Q: The target is a HigA family addiction module antitoxin from unclassified Caudoviricetes, possibly just one domain of it: MEIKHAGQLLKEKCEELKISGYSLAKDIGVSNSTITRLFNLETKMTCELALKLESCQKLKLKANTWMKYQVNYDIYCLREVQVKNTNKNN

The starting binder is a nanobody of 126 residues: QVQLQESGGGLVAAGGSLRLSCAASGNTSSINVMGWYRQAPGKERELVASISNSYITGYADSVKGRFTISRDNAKNTVYLAMASLKPEDTAVYYCAARSFGRRGLSPNDVSAWAYWGQGTQVTVSS

Predicted complex (target, then binder):
Amino acid sequence: MEIKHAGQLLKEKCEELKISGYSLAKDIGVSNSTITRLFNLETKMTCELALKLESCQKLKLKANTWMKYQVNYDIYCLREVQVKNTNKNN
Amino acid sequence: QVQLQESGGGLVAAGGSLRLSCAASGNTSSINVMGWYRQAPGKERELVASISNSYITGYADSVKGRFTISRDNAKNTVYLAMASLKPEDTAVYYCAARSFGRRGLSPNDVSAWAYWGQGTQVTVSS
Repeated sequence: MEIKHAGQLLKEKCEELKISGYSLAKDIGVSNSTITRLFNLETKMTCELALKLESCQKLKLKANTWMKYQVNYDIYCLREVQVKNTNKNN
Repeated sequence: QVQLQESGGGLVAAGGSLRLSCAASGNTSSINVMGWYRQAPGKERELVASISNSYITGYADSVKGRFTISRDNAKNTVYLAMASLKPEDTAVYYCAARSFGRRGLSPNDVSAWAYWGQGTQVTVSS
């Protein structure tokens, strides 16, 4: 699975389908800022939002797929930002 | 092709606070992680804090609870808020940046970081 934040995946899908973030927010019943913050990686995909996106027939992705992308990205970031105690007698 | 410029260092009394900034310019789309290193006299450079482009953070144990790293992706700027400063925090602080690792390099490894600032001195007097 490609390492990609679910918000980036959603942004790319919207671009491919020529769906604006405004139109998406209206279609699934969330605020414009909810979509904007997700596109900008400021917030995480949530299970609740993933279910709303699944009900959107245009996107054709299951809620579990959105969550797999988000969890995989989060774990990867956590590993990448770790600060290890270097060789200090355990 | 990325340039990093630190600011905000200086002299502060023990228990005081400082806020460092680091602005990135150039081809910043390749940057996934930014961080702060410090180097005290006679010591090796050490990573003290790092942050991903999705705002996930990591801290050295010696600074947890006192330092807070943050970033503004729109400005390509990372910050280090330092509180409850101690004389042992005295060091040159370096901003550093990298892409996500391909394989095998520890984020603590200095060679994992492609871009470096010139450093800013922080001096904490007792």

Where do they meet?

A: Mainly along the target's helix from Y73 to V81 and the following loop through K84, with L41 and E42 nearby. The nanobody, numbered sequentially rather than by an antibody scheme, mostly uses CDR2 and CDR3. Every structure and effect on binding here is computed, not measured.

Q: Is N to G at binder position 108 good or bad for binding?

A: Neither, by prediction. In CDR3, N108 rests against target V83 and K84 and hydrogen-bonds to the K84 backbone. Glycine keeps no stable contact, which suggests these interactions are dispensable. The starting design remains the running best.

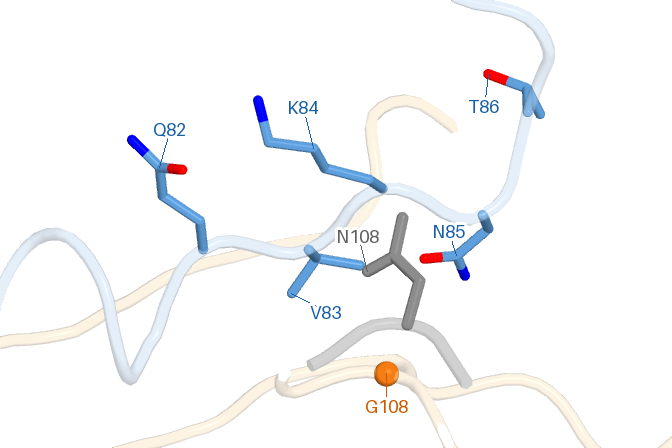
N to G at position 108, with the old side chain gray, the new orange, and target residues including V83 and K84 blue. Here and below, any dashes link polar atoms that lie close in one sampled model; the text follows the consensus of the predictions, so the two can differ.

Q: Does the variant with S to E at position 54 bind less or more avidly than the running best?

A: Far less avidly, the model predicts. S54, in CDR2, only grazes target H5, L41, Y73 and C77, and with glutamate the binder cannot be placed reliably. A long, charged side chain probably fits this spot poorly.

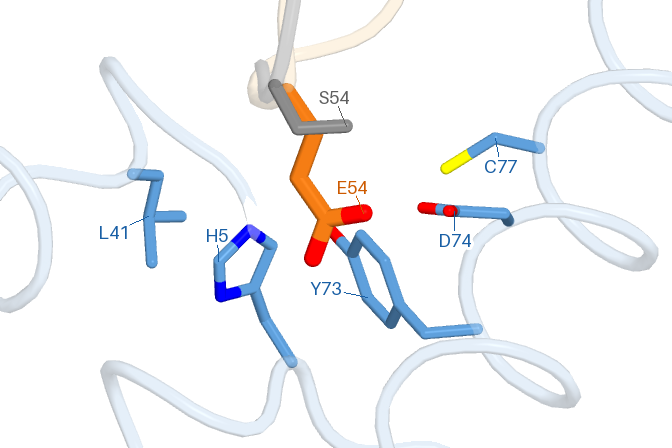
S to E at position 54, overlaid on the earlier pose near target H5, L41, Y73 and C77.

Q: Is binding enhanced by N to D at position 53 with I to D at position 56?

A: No, predicted binding is greatly diminished. In CDR2, N53 hydrogen-bonds to target Y73, while I56 lies against target D74, C77 and L78. The variant has no dependable pose. Replacing a hydrophobic contact with a negative charge beside D74 could be costly, but neither edit is isolated.

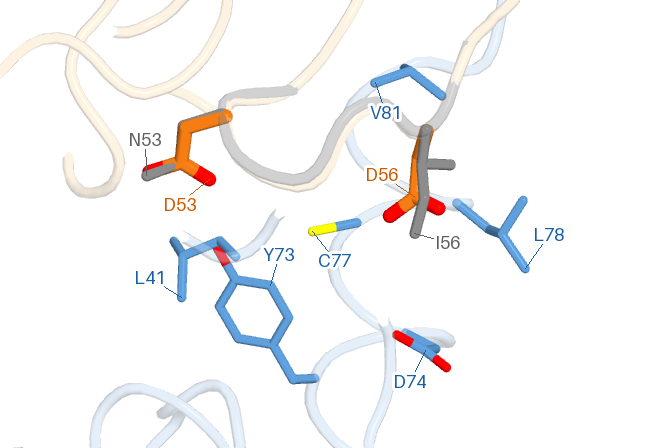
N to D at position 53 and I to D at position 56, overlaid on the earlier pose near target Y73, D74, C77 and L78.

Q: Is binding lower or higher after S to L at position 52?

A: Much lower, as modelled. This CDR2 serine sits against target C77, and no convincing complex emerges with leucine. There may be too little room so close to the helix.

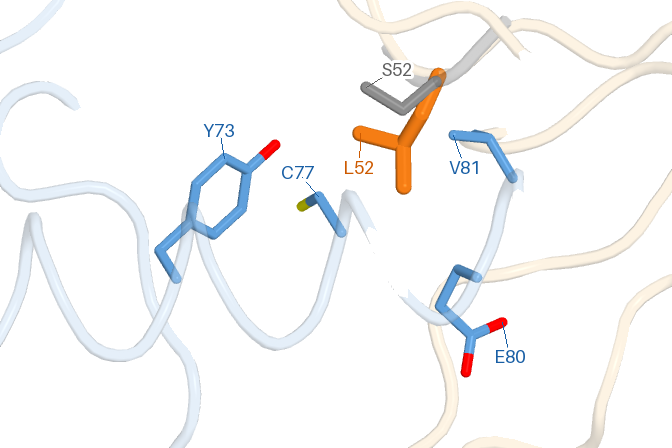
S to L at position 52, with target Y73, C77, E80 and V81.

Q: Would you expect F to I at position 100 to improve, impair or maintain binding?

A: It is expected to impair it severely. F100, in CDR3, spans target Y73, Y76, C77 and E80, whereas isoleucine leaves the binder's placement uncertain. A shorter, branched side chain presumably cannot replace a flat ring against the two tyrosines.

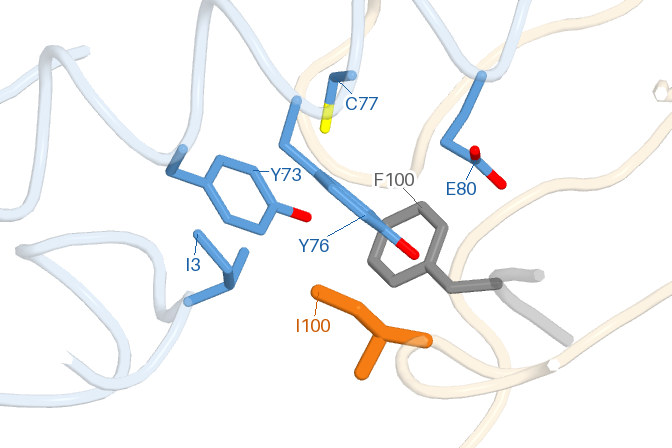
F to I at position 100, with target Y73, Y76, C77 and E80.

Q: Good or bad for binding: I to V at position 51?

A: Neither, in the prediction. Both side chains at this CDR2 position only brush target V81, so losing one carbon seems to matter little. The edit is not kept.

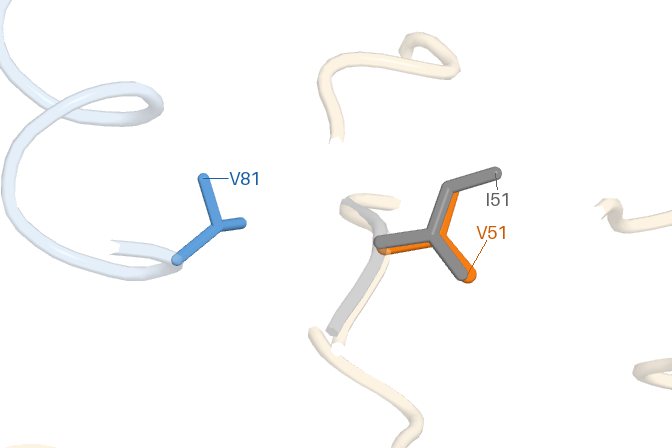
I to V at position 51, with target V81.

Q: With R to M at position 98, does the nanobody bind less or more avidly?

A: Much less avidly, by prediction. R98, in CDR3, holds target E80 through both a salt bridge and a hydrogen bond to its backbone. Methionine offers neither the charge nor a side-chain donor, which plausibly explains why no reliable pose remains.

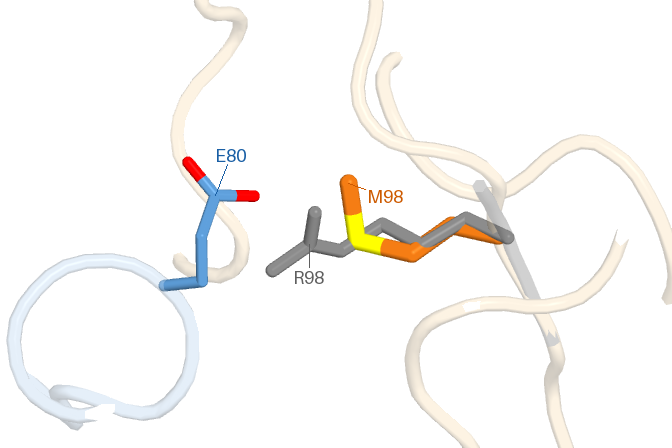
R to M at position 98, overlaid on the earlier pose beside target E80.

Q: Do V to I at position 33 and F to Y at position 100 together enhance binding?

A: No, modelled binding is diminished. V33, in CDR1, skims target E80 and V81, while F100 meets the helix around Y73 and Y76. The variant's pose is uncertain. Tyrosine keeps the ring but adds a hydroxyl, and isoleucine adds bulk; either could be responsible.

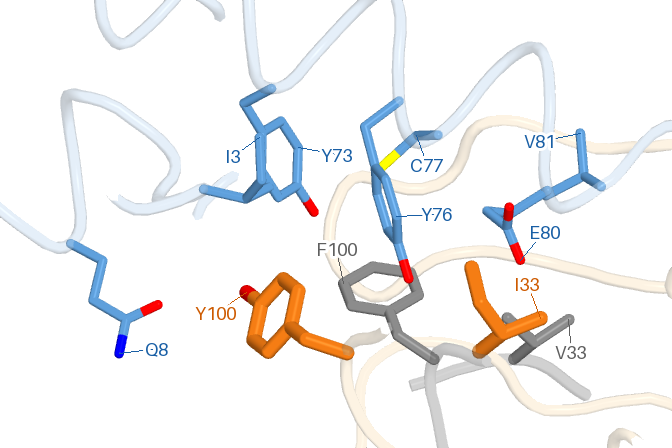
V to I at position 33 and F to Y at position 100, with target Y73, Y76, E80 and V81.

Q: After S to A at position 54, is binding lower or higher?

A: Higher, the model predicts. Where serine makes only glancing contacts, alanine settles against target Y73, although binder F100 loses its contact with target C77. Dropping the hydroxyl while staying small probably suits the aromatic surface. This variant becomes the running best.

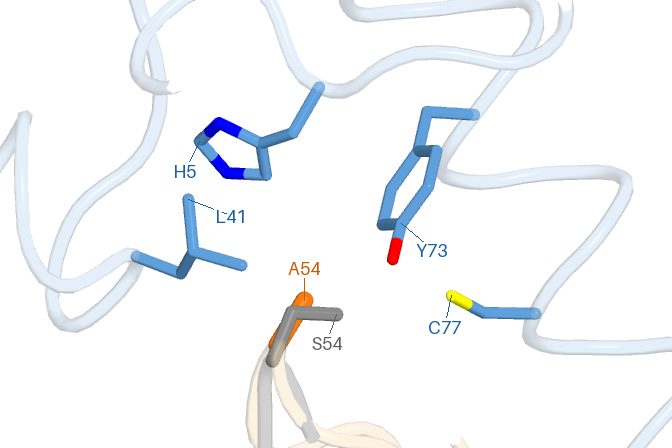
S to A at position 54, with target H5, L41, Y73 and C77.

Q: Estimate whether F to L at position 100 with V to P at position 110 improves, impairs or maintains binding.

A: It is predicted to impair it heavily. In the running best, F100 touches target I3, Y73, Y76 and E80; leucine merely grazes Y76. Position 110, also in CDR3, has no lasting contact either way. New contacts from binder N32, V33 and R103 do not make up the difference. The missing ring is a likely cause, though proline could also alter the loop.

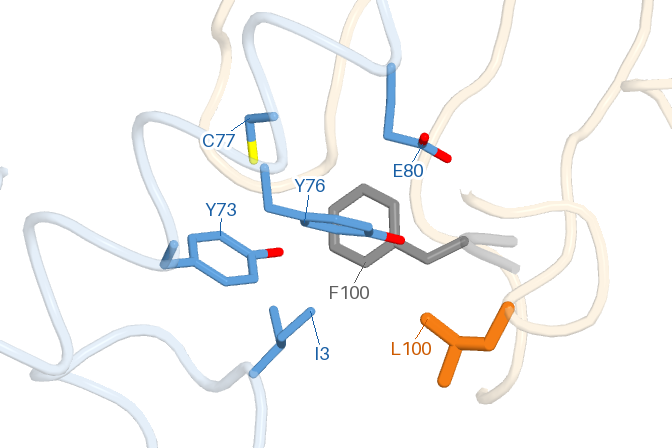
F to L at position 100, with target I3, Y73, Y76 and E80.

Q: Are G to R at position 58 and Y to L at position 59 good or bad together?

A: Very bad for predicted binding. Both CDR2 residues originally lie lightly against the target around V83. Arginine hydrogen-bonds to the backbone of target E80 and V83, leucine makes no stable contact, and the pose shifts. Binder S52 and A54 gain hydrogen bonds to target Y73, but binder L47 leaves V83 and S50 loses its hold on V81. The new bonds apparently cannot repay the displacement.

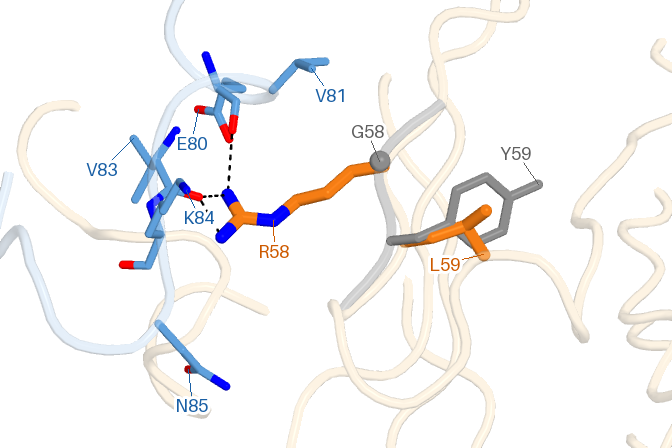
G to R at position 58 and Y to L at position 59, with the old binder overlaid on the new pose near target E80, V81 and V83.

Q: Does S to A at position 50 make binding less or more avid?

A: Less avid, as computed. Alanine still leans on target V81, but lacks the hydroxyl that bonds this CDR2 serine to the V81 backbone. Binder I56 also loses contact with target D74, and R98 loses its bond to the target E80 backbone. The serine may help hold the surrounding interface in place.

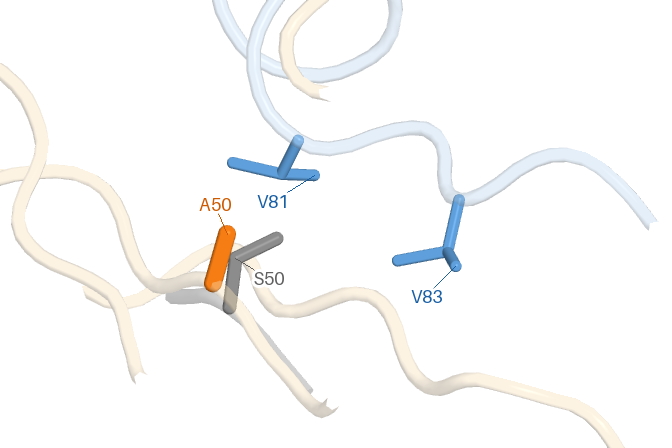
S to A at position 50, with target V81 and V83.

Q: Is binding enhanced by A to T at position 54 with N to D at position 108?

A: No, it is sharply diminished in the prediction. A54 sits against target Y73, and N108 against target V83 and K84; the variant yields no trustworthy pose. Since position 54 fares badly with glutamate and position 108 tolerates glycine, crowding by threonine is plausible, but aspartate may contribute.

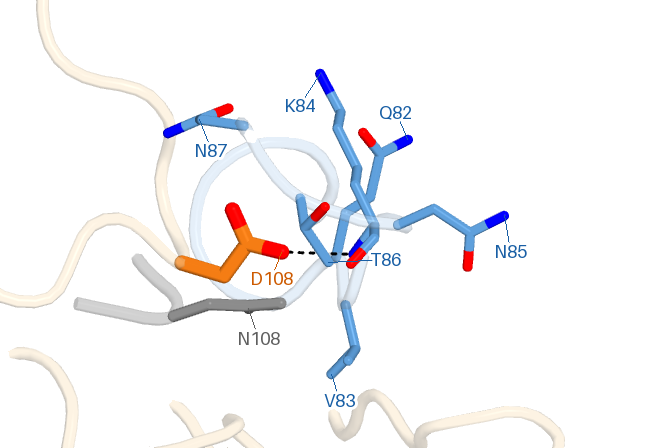
N to D at position 108, with target Q82, V83, K84 and N85.

Q: Is binding lower or higher with F to L at position 100 alone?

A: Far lower, by prediction. The ring's broad contact again shrinks to a light touch on target Y76. Binder N32, V33 and G104 gain contacts without rescuing it. Leucine is therefore enough for a large loss, even without proline at position 110.

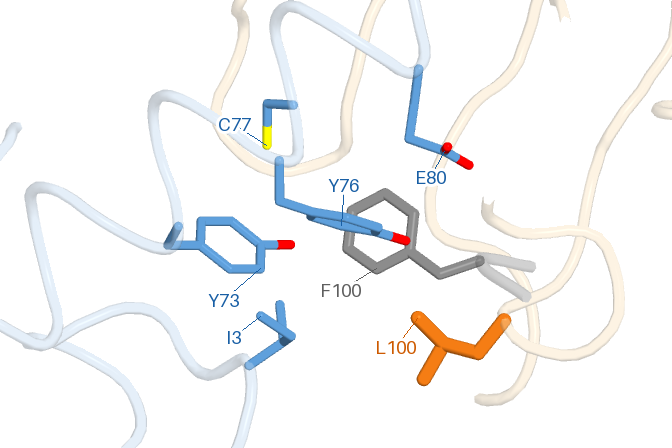
F to L at position 100, beside target Y73, Y76, C77 and E80.

Q: Should F to N at position 100 improve, impair or maintain binding?

A: The model expects it to impair binding greatly. Asparagine hardly reaches target Y76 and gives up I3, Y73 and E80, although binder N32, V33 and D61 find contacts. Polar and aliphatic replacements both fare poorly, suggesting that the ring's size and shape matter.

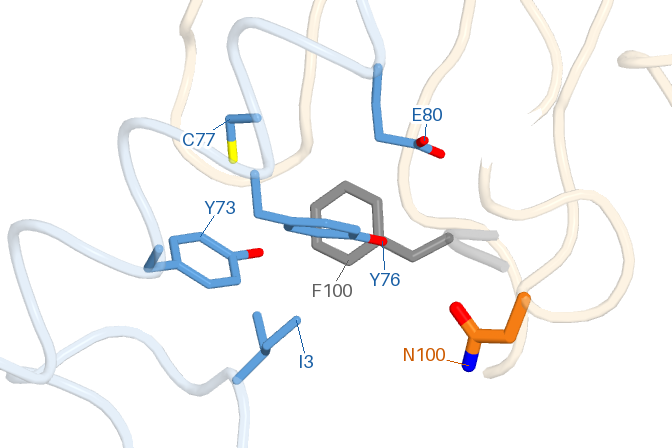
F to N at position 100, with target I3, Y73, Y76 and E80.

Q: Good or bad: N to V at position 53 with P to K at position 107?

A: Bad for modelled binding. In CDR3, proline only skirts target R79, E80 and Q82, while lysine forms a salt bridge with E80. Valine, however, gives up N53's hydrogen bond to target Y73 and its close contact with L41. Binder S52, I56 and D61 also lose contacts. These losses may outweigh the bridge, though the edits cannot be judged separately.

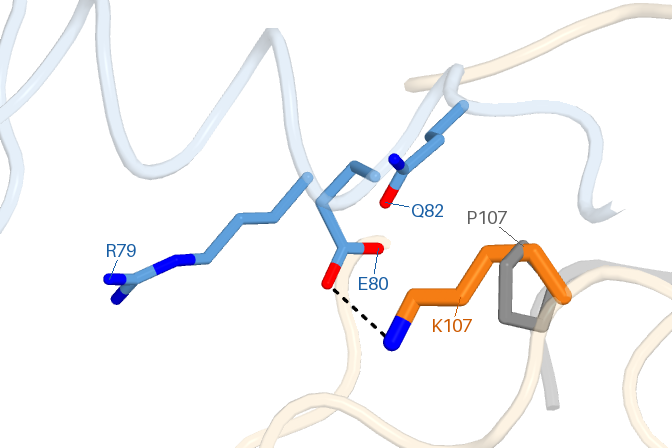
P to K at position 107, with target R79, E80 and Q82.

Q: Does the variant with Y to L at position 55 and N to Y at position 108 bind less or more avidly?

A: More avidly, it is predicted. In CDR2, leucine keeps tyrosine's contact with target E42 but not L41. Y108 still lies on target V83 and K84, without the backbone hydrogen bond, and binder D61 leaves target N85. These contacts do not explain the gain, and neither edit can take sole credit. Both join the running best.

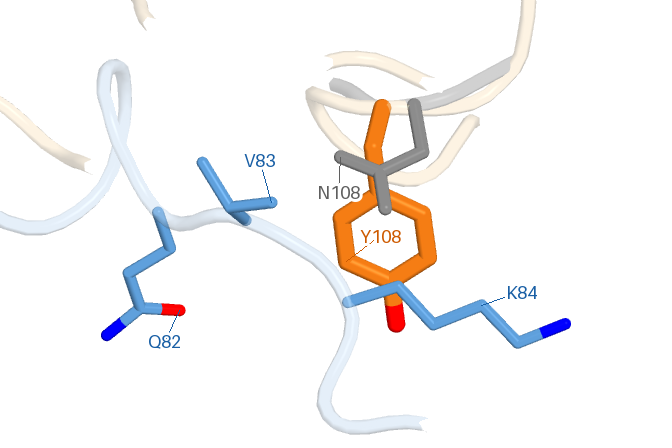
N to Y at position 108, with target Q82, V83 and K84.

Q: Is binding enhanced by N to E at position 53?

A: No, computed binding is strongly diminished. Like asparagine, glutamate touches target L41 and hydrogen-bonds to Y73, so the contacts offer no explanation. A negative charge near target E42 and D74 might be unfavorable, which would also fit the earlier variant containing aspartate here.

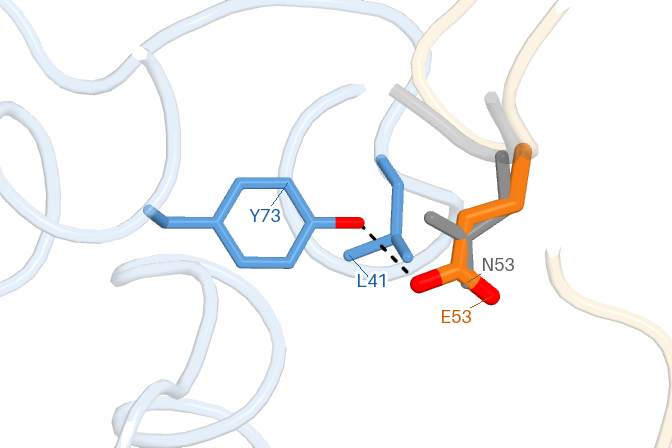
N to E at position 53, with target L41 and Y73.

Q: Which design is best overall?

A: The one combining S to A at position 54, Y to L at position 55 and N to Y at position 108. It is predicted to bind far better than the start, with a confidently modelled interface. Its sequence is: QVQLQESGGGLVAAGGSLRLSCAASGNTSSINVMGWYRQAPGKERELVASISNALITGYADSVKGRFTISRDNAKNTVYLAMASLKPEDTAVYYCAARSFGRRGLSPYDVSAWAYWGQGTQVTVSS

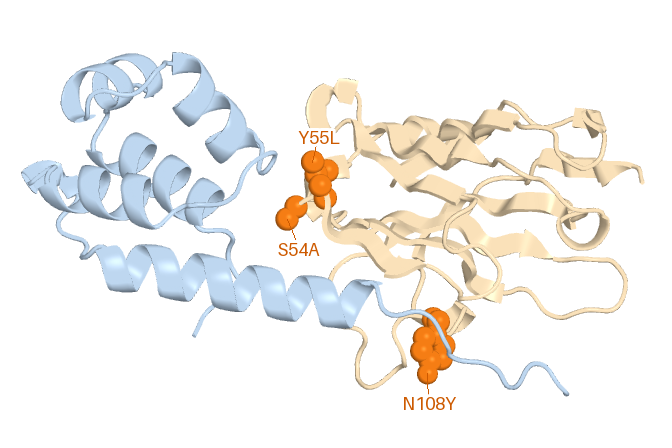
The final complex, with the target pale blue, the binder pale orange and the side chains that differ from the start as orange spheres.

Q: What does this target want from a binder?

A: In CDR3, the predictions favor phenylalanine at position 100 against target Y73 and Y76, and arginine at 98 paired with target E80, which binder R102 also bridges in the best design. In CDR2, they favor serine at 50 bonding to the target V81 backbone, a small residue at 52 against C77, and asparagine at 53 and alanine at 54 against Y73. Hydrophobic binder residues I56 and L47 cover target L78 and V83. Leucine at 55 and tyrosine at 108 are favored as a pair.

The predictions argue against losing the ring at 100, the arginine at 98 or the hydroxyl at 50, against bulk at 52 or 54, and against acidic residues in this stretch of CDR2. They also caution against gaining new polar contacts at the expense of established ones.